# Minibinder variants against the leukemia inhibitory factor receptor

The target was a fibronectin type-III domain of the human leukemia inhibitory factor receptor.

Target sequence: PIVAPNFTVEDTSADSILVKWEDIPVEELRGFLRGYLFYFGKGERDTSKMRVLESGRSDIKVKNITDISQKTLRIADLQGKTSYHLVLRAYTDGGVGPEKSMYVVTKENS

Starting minibinder: LKKKFSKENQKIVKKVMKELEKKYKGLRAYHYPDDNGNFVVELVYKGELFKFVFKADKPLEEQIKKLRREAKEWVEELNN

Predicted complex (target, then binder):
């Protein structure tokens, strides 16, 4: 794909985040859509750490979404009042497309 | 001038990616170009991510050896 899927945060709680994304127009897929990769992990804006870990371990979790009709995902078991980095990409038989990312803070436990 | 990672080398690396997927049950490998024309490989295992960047100006066989070693170490750590 030559564009990232557009996604938004639809709901946040103390222990979960619900995201929703839109279809990529067919003309921008550049191949047959096979699925989505959704990445998340604790983090504030520090993109230098991601680059430093190019060939090492990452503490970012990944969901591989192969049901191409799925347009939402709730990630659970998160810590409250915590900043998470969220990244979404689509992939086709030609490879993985560009990223769309955002940071979201979970609510306080109460 | 920055060299781009050739199609021939990409084909070789894709074979290595398939071997890793067969060697480690549950591991999936993905690839994409970066802005500099490098060939990026991402491994996903047990919900964790490992990223490796193949560069055109480095020896291919040395990079493949490094990927295999680091992937092995990474998978073993996740299995513990």
């Amino acid at each position: 794909p030559i564009v990232a899927p557009n996604f938004t945060v639809e709901d946040t709680s103390a222990d979960s985040i619900l995201v929703k994304w839109e279809d990529i127009p067919v003309e921008e897929l550049r191949g047959f859509l096979r699925g989505y990769l959704f990445y998340f992990g604790k983090g504030e804006r520090d993109t230098s750490k991601m680059r430093v870990l190019e060939s090492g371990r990452s503490d970012i979790k990944v969901k591989n979404i192969t049901d191409i009709s799925q347009k939402t995902l709730r990630i659970a078991d998160l810590q409250g009042k915590t900043s998470y980095h969220l990244v979404l990409r689509a992939y086709t038989d030609g490879g993985v497309g560009p990223e769309k990312s955002m940071y979201v803070v979970t609510k306080e436990n109460s | 001038l920055k060299k781009k990672f050739s199609k021939e080398n990409q084909k070789i690396v894709k074979k290595v990616m398939k071997e890793l997927e067969k060697k480690y049950k549950g591991l999936r490998a993905y690839h994409y170009p970066d802005d500099n024309g490098n060939f990026v490989v991402e491994l996903v295992y047990k919900g964790e991510l490992f990223k490796f960047v193949f560069k055109a100006d480095k020896p291919l066989e040395e990079q493949i050896k490094k990927l295999r070693r680091e992937a092995k170490e990474w998978v073993e750590e996740l299995n513990n």

All structures and effects on binding described here came from computational prediction, not laboratory measurement.

## G47L

Swapped into the starting design, the G47L change impaired predicted binding. It replaced a flexible glycine in a binder loop with a branched, hydrophobic leucine. Neither version could be placed reliably on the target, so no contacts explained the loss, and the starting design remained the current lead.

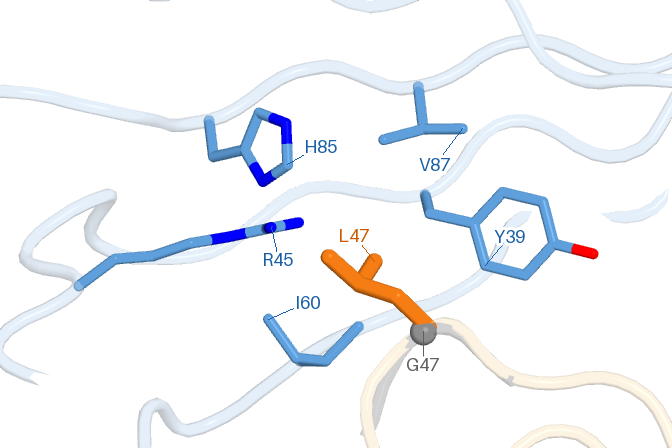
G47L with the old binder laid onto the new pose, showing the old side chain in gray, the new one in orange and target residues, including Tyr39, Ile60 and Val87, in blue. Throughout, dashed lines are the polar contacts of just the one model drawn; the text goes by what most predictions agree on, which may be fewer bonds.

## E77H

Predicted affinity was compromised by E77H. Histidine removed a negative charge from the binder's second helix and generally favors helices less than glutamate does. The binding mode was uncertain before and after, which left the cause open.

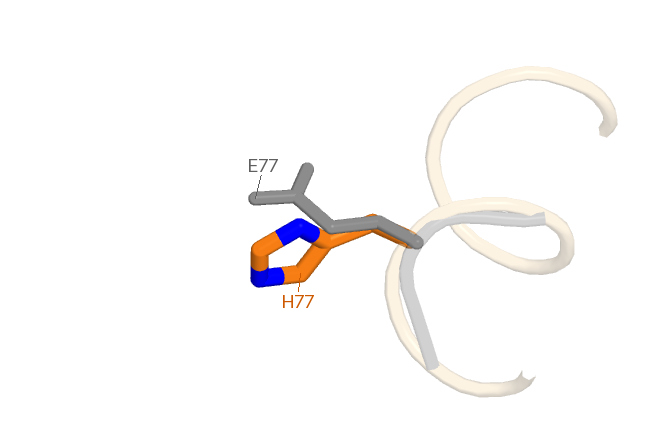
E77H with the old binder laid onto the new pose and no target residue close enough to draw.

## L49V

Modelled binding dropped with L49V. Valine shortened a hydrophobic side chain on the binder's third strand, but without a dependable pose for either design, the drop could not be traced to a lost contact.

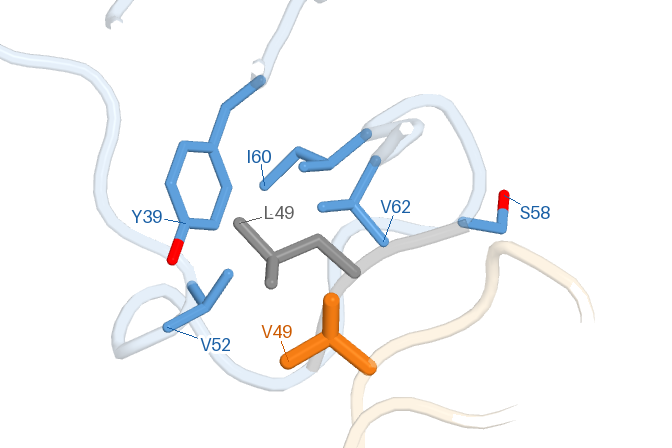
L49V with target residues Tyr39, Val52, Ser58, Ile60 and Val62.

## E70K

Predicted affinity for the E70K variant went down. The change reversed a charge on the binder's second helix. The binder's position on the target stayed unresolved, so there was no evidence for a particular attraction or repulsion.

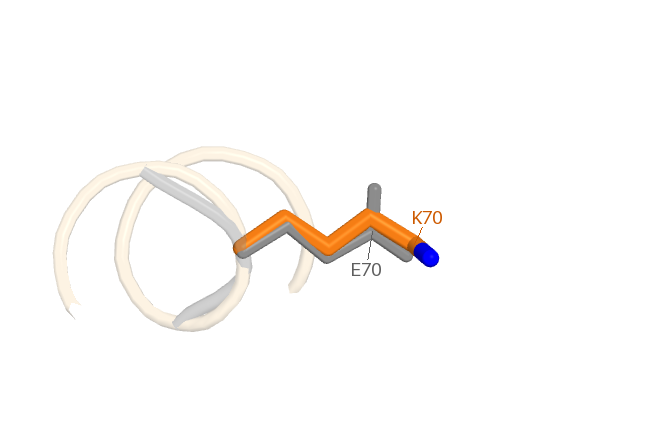
E70K with the old binder superimposed on the new pose and no target residue within drawing range.

## E42W

E42W brought a decline in computed affinity from the current lead. A bulky indole replaced an acidic side chain on the binder's second strand. Neither design docked convincingly, and the effects of added size and lost charge could not be separated.

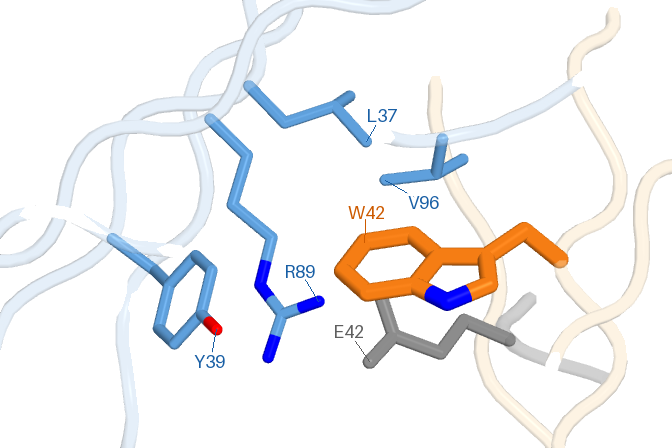
E42W with target residues Leu37, Tyr39, Arg89 and Val96.

## L49M

Introduced into the current lead, L49M weakened predicted binding. Methionine kept this third-strand position hydrophobic, as valine had, which suggested that leucine's shape mattered as well as its nonpolar character. No trustworthy contacts were available to check that idea.

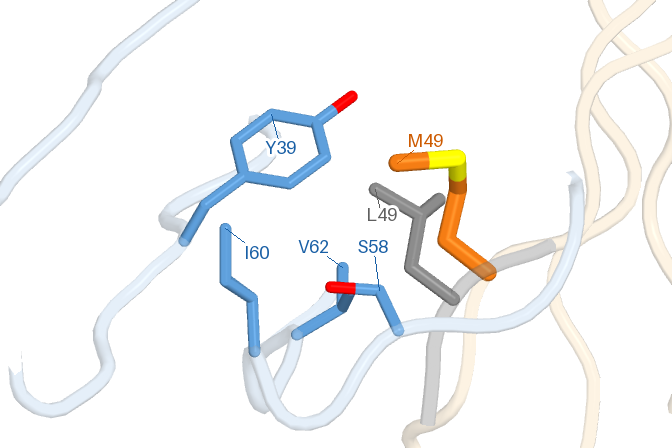
L49M with target residues Tyr39, Ser58, Ile60 and Val62.

## K51N

Expected affinity was essentially unaltered by K51N. A shorter, neutral amide replaced the positively charged lysine on the binder's third strand, and the complex remained poorly defined. The change was not kept, leaving the starting design as the current lead.

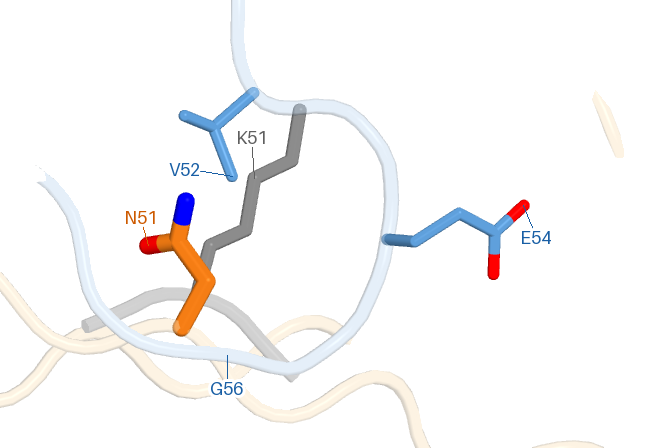
K51N with target residues Val52, Glu54 and Gly56.

## L78V

With L78V, predicted binding rose. The binder now took up a credible pose, although Val78, near the end of its second helix, made no consistent contact with the target. The benefit was presumably indirect, since the residue's contacts did not explain it. This variant became the current lead.

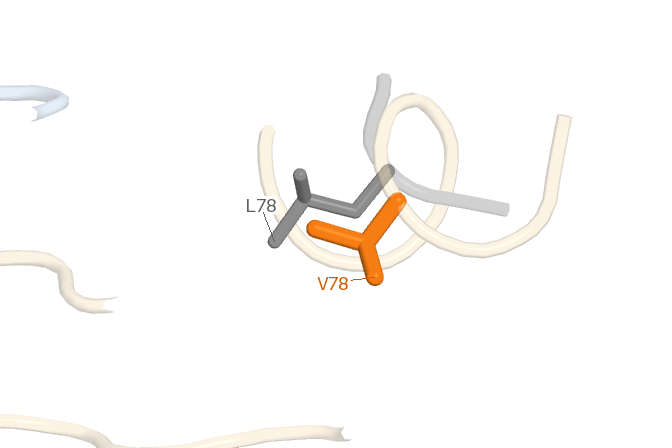
L78V, with no target residue near enough to be shown.

## K51E

Predicted affinity for the K51E variant went down sharply. In the current lead, binder Lys51 rested against target Leu53 and shared a backbone hydrogen bond with target Gly56. With glutamate, no reliable pose remained.

Glutamate could in principle make the same backbone bond, so the side chain was the likelier cause. A negative charge may have been harder to accommodate than neutral asparagine, though K51N had been tested in a design with no settled pose to lose.

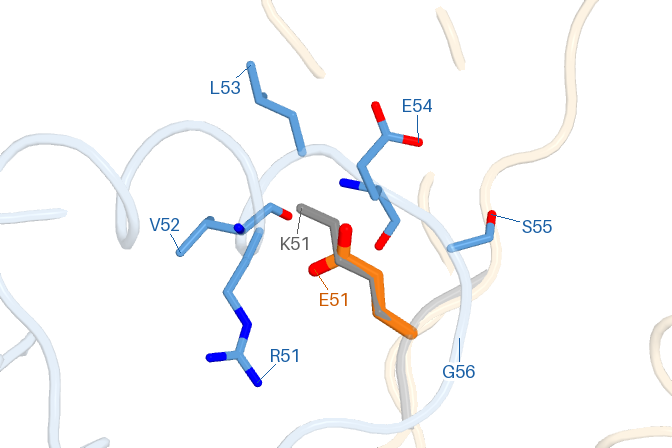
K51E laid onto the earlier design's pose, with the target stretch from Arg51 to Gly56.

## Y30I

Y30I marked a decline from the current lead in modelled affinity. Tyr30, on the binder's first strand, had nestled against target Leu37, Tyr91 and Val96 and formed a hydrogen bond to target Asn64. The isoleucine variant could not be positioned with confidence. A short, branched side chain probably could not cover this hydrophobic patch as a flat ring did.

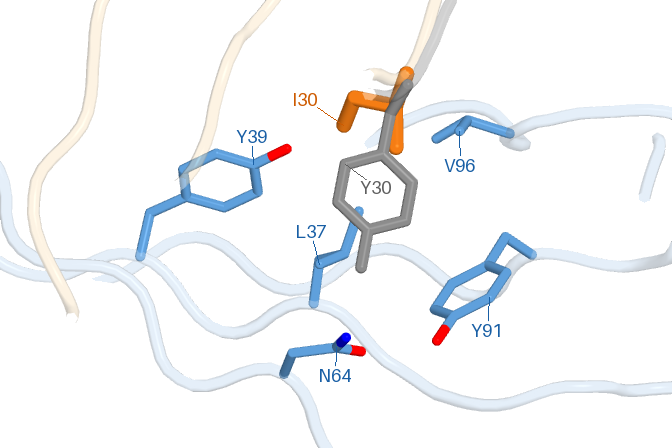
Y30I with target residues Leu37, Tyr39, Asn64, Tyr91 and Val96.

## K51L

Placed in the current lead, K51L severely impaired predicted binding. Leucine might have been expected to preserve lysine's packing against target Leu53, yet the binding mode became uncertain. Taken with glutamate and asparagine, this suggested a preference for a polar, non-acidic residue at binder position 51, with the caveat that asparagine was tested before L78V.

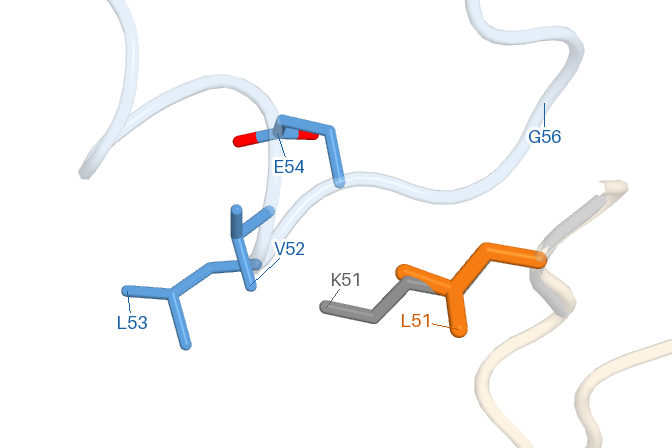
K51L laid onto the earlier design's pose, with target residues Val52, Leu53, Glu54 and Gly56.

## F50V

Computed affinity suffered with F50V. Phe50, on the binder's third strand, had lain against target Gly56 and Arg57, whereas the valine variant had no well-defined placement. Valine generally suits strands, but it may have offered too little surface to replace a ring lying along a glycine and a long arginine side chain.

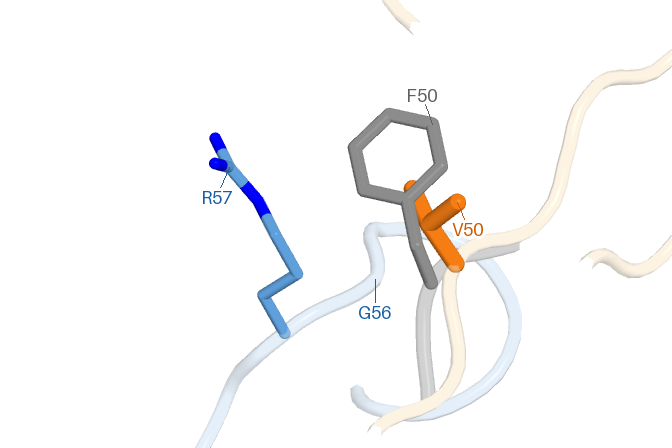
F50V with target residues Gly56 and Arg57.

## V44M

Predicted binding fell when V44M was introduced. Val44, on the binder's second strand, had made a hydrophobic contact with target Val62, and methionine left the pose in doubt. The longer, more flexible side chain may have crowded a site that fitted compact valine, or supported the strand less well.

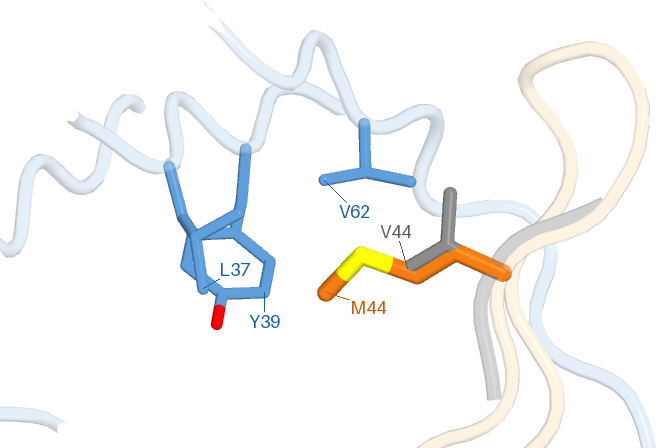
V44M with target residues Leu37, Tyr39 and Val62.

## L49H

Predicted affinity for the L49H variant went down steeply. Binder Leu49 had sat among target Tyr39, Ser58, Ile60 and Val62, with a backbone hydrogen bond to Ser58. Histidine gave no dependable complex, plausibly because its polar ring suited these largely hydrophobic neighbors poorly. Since valine and methionine had also lost ground in the starting design, the site appeared to favor both the shape and the chemistry of leucine.

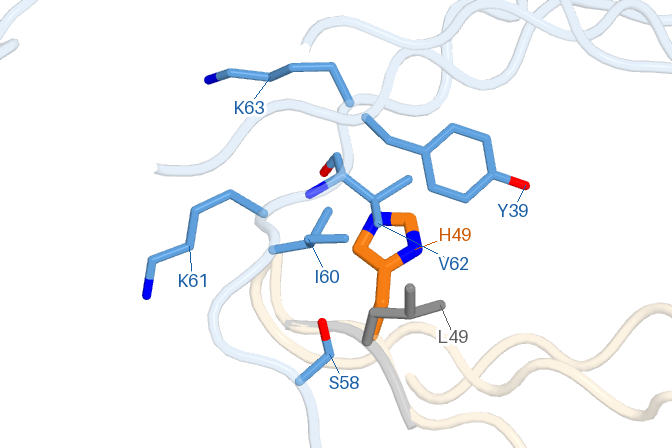
L49H laid onto the earlier design's pose, with target residues including Tyr39, Ser58, Ile60 and Val62.

## G47M

G47M gave a large improvement in predicted affinity over the current lead. Gly47, in the binder loop between the second and third strands, had offered only a backbone hydrogen bond to target Val62. Methionine kept that bond and added packing against target Phe40, while binder Val53 gained a contact with target Glu54.

Methionine's flexible, sulfur-containing side chain packs well on aromatic rings, which likely contributed. Leucine's earlier loss at this position could have reflected its branched shape or the absence of L78V. The current lead now carried G47M+L78V.

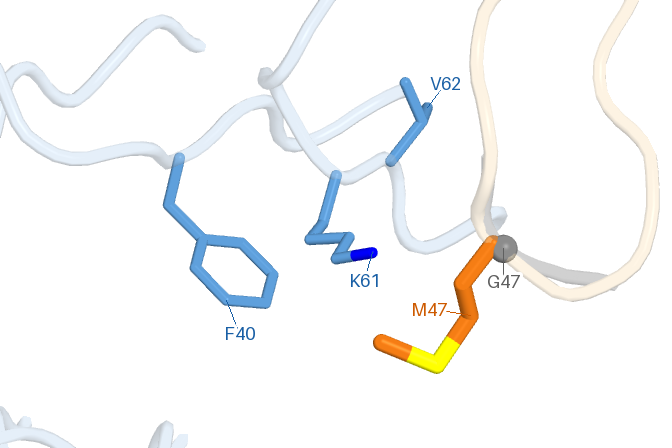
G47M with target residues Phe40, Lys61 and Val62.

## Y32W

Swapped into the current lead, Y32W greatly weakened modelled binding. Tyr32, on the binder's first strand, had leaned on target Arg89 and Val96, but with tryptophan the binder no longer settled into a clear pose. Aromatic character was evidently not enough, and the larger double ring may have fitted poorly against those residues.

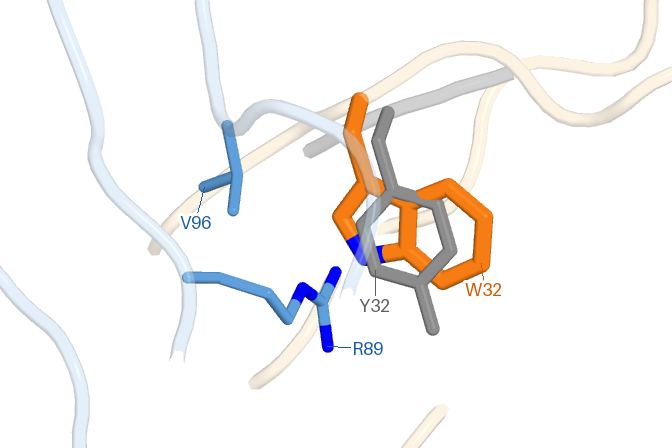
Y32W with target residues Arg89 and Val96.

## Y30F

Predicted affinity was much improved by Y30F. Binder Phe30 retained the packing against target Leu37, Tyr91 and Val96 and gave up the hydrogen bond to target Asn64. Elsewhere, binder Met47 gained packing against target Val62.

Together with Y30I, this pointed to the ring as the useful part of tyrosine. A hydroxyl must shed water to enter an interface, and its hydrogen bond may not have repaid that cost. The change was kept, making Y30F+G47M+L78V the current lead.

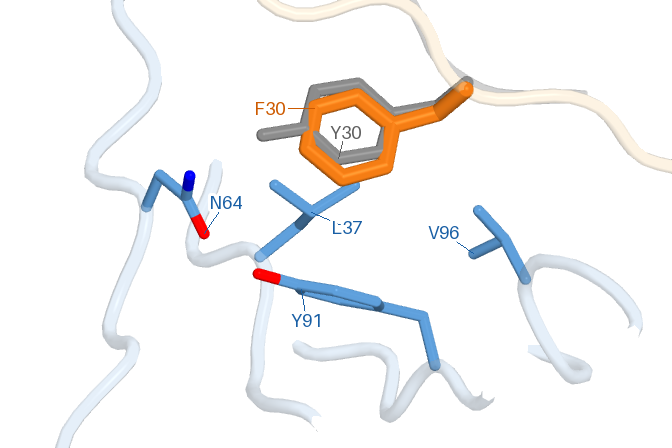
Y30F with target residues Leu37, Asn64, Tyr91 and Val96.

## H31L

Given H31L, computed binding dropped substantially. His31, on the binder's first strand, had formed a backbone hydrogen bond with target Val96. Leucine only grazed that residue, and binder Met47 lost its packing against target Val62. Because the lost bond belonged to the backbone, the new side chain probably acted by shifting how the strand sat on the target. The change was not kept.

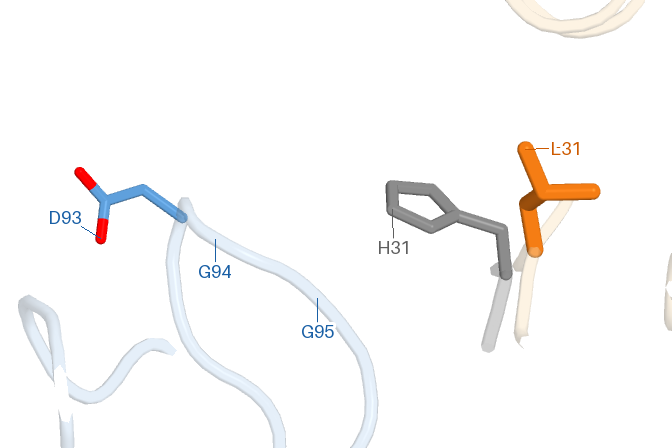
H31L with target residues Asp93, Gly94 and Gly95.

## Y30F+G47M+L78V

The best design overall carried Y30F+G47M+L78V. Its predicted binding was far better than that of the starting design, and its interface was modelled with confidence.

Final sequence: LKKKFSKENQKIVKKVMKELEKKYKGLRAFHYPDDNGNFVVELVYKMELFKFVFKADKPLEEQIKKLRREAKEWVEEVNN

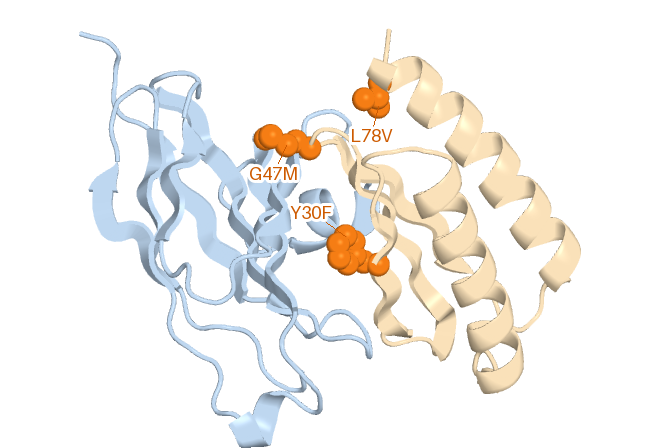
The whole final complex, with the target in pale blue, the binder in pale orange and the side chains changed by Y30F+G47M+L78V as orange spheres.

## What the predictions favored

The predictions favored a binder that presented strands and a connecting loop to two largely hydrophobic areas of the target. At the first, binder position 30 did best with a plain aromatic ring against target Leu37, Tyr91 and Val96, with phenylalanine ahead of tyrosine and isoleucine behind it. Binder His31 supplied a backbone hydrogen bond to target Val96, and binder Tyr32 covered target Arg89 and Val96. Leucine at 31 and tryptophan at 32 were both strongly disfavored.

The second area centered on target Tyr39, Phe40 and Val62. Here the preferred binder residues were a compact valine at 44, a flexible methionine at 47 and leucine at 49. Polar contacts accompanied this packing: binder Glu42 hydrogen-bonded to target Tyr39, and binder Glu48, which was never varied, formed a salt bridge with target Lys61.

The predictions also favored keeping binder Phe50 and Lys51, although neither was among the final design's main contacts, and Val78, whose benefit appeared indirect. They argued against extra bulk at binder positions 42 and 44, a polar ring at 49, glutamate or leucine at 51, and the helix changes E70K and E77H. Overall, they rewarded closely fitted nonpolar side chains alongside intact backbone hydrogen bonds, while size or hydrophobicity alone was a poor guide.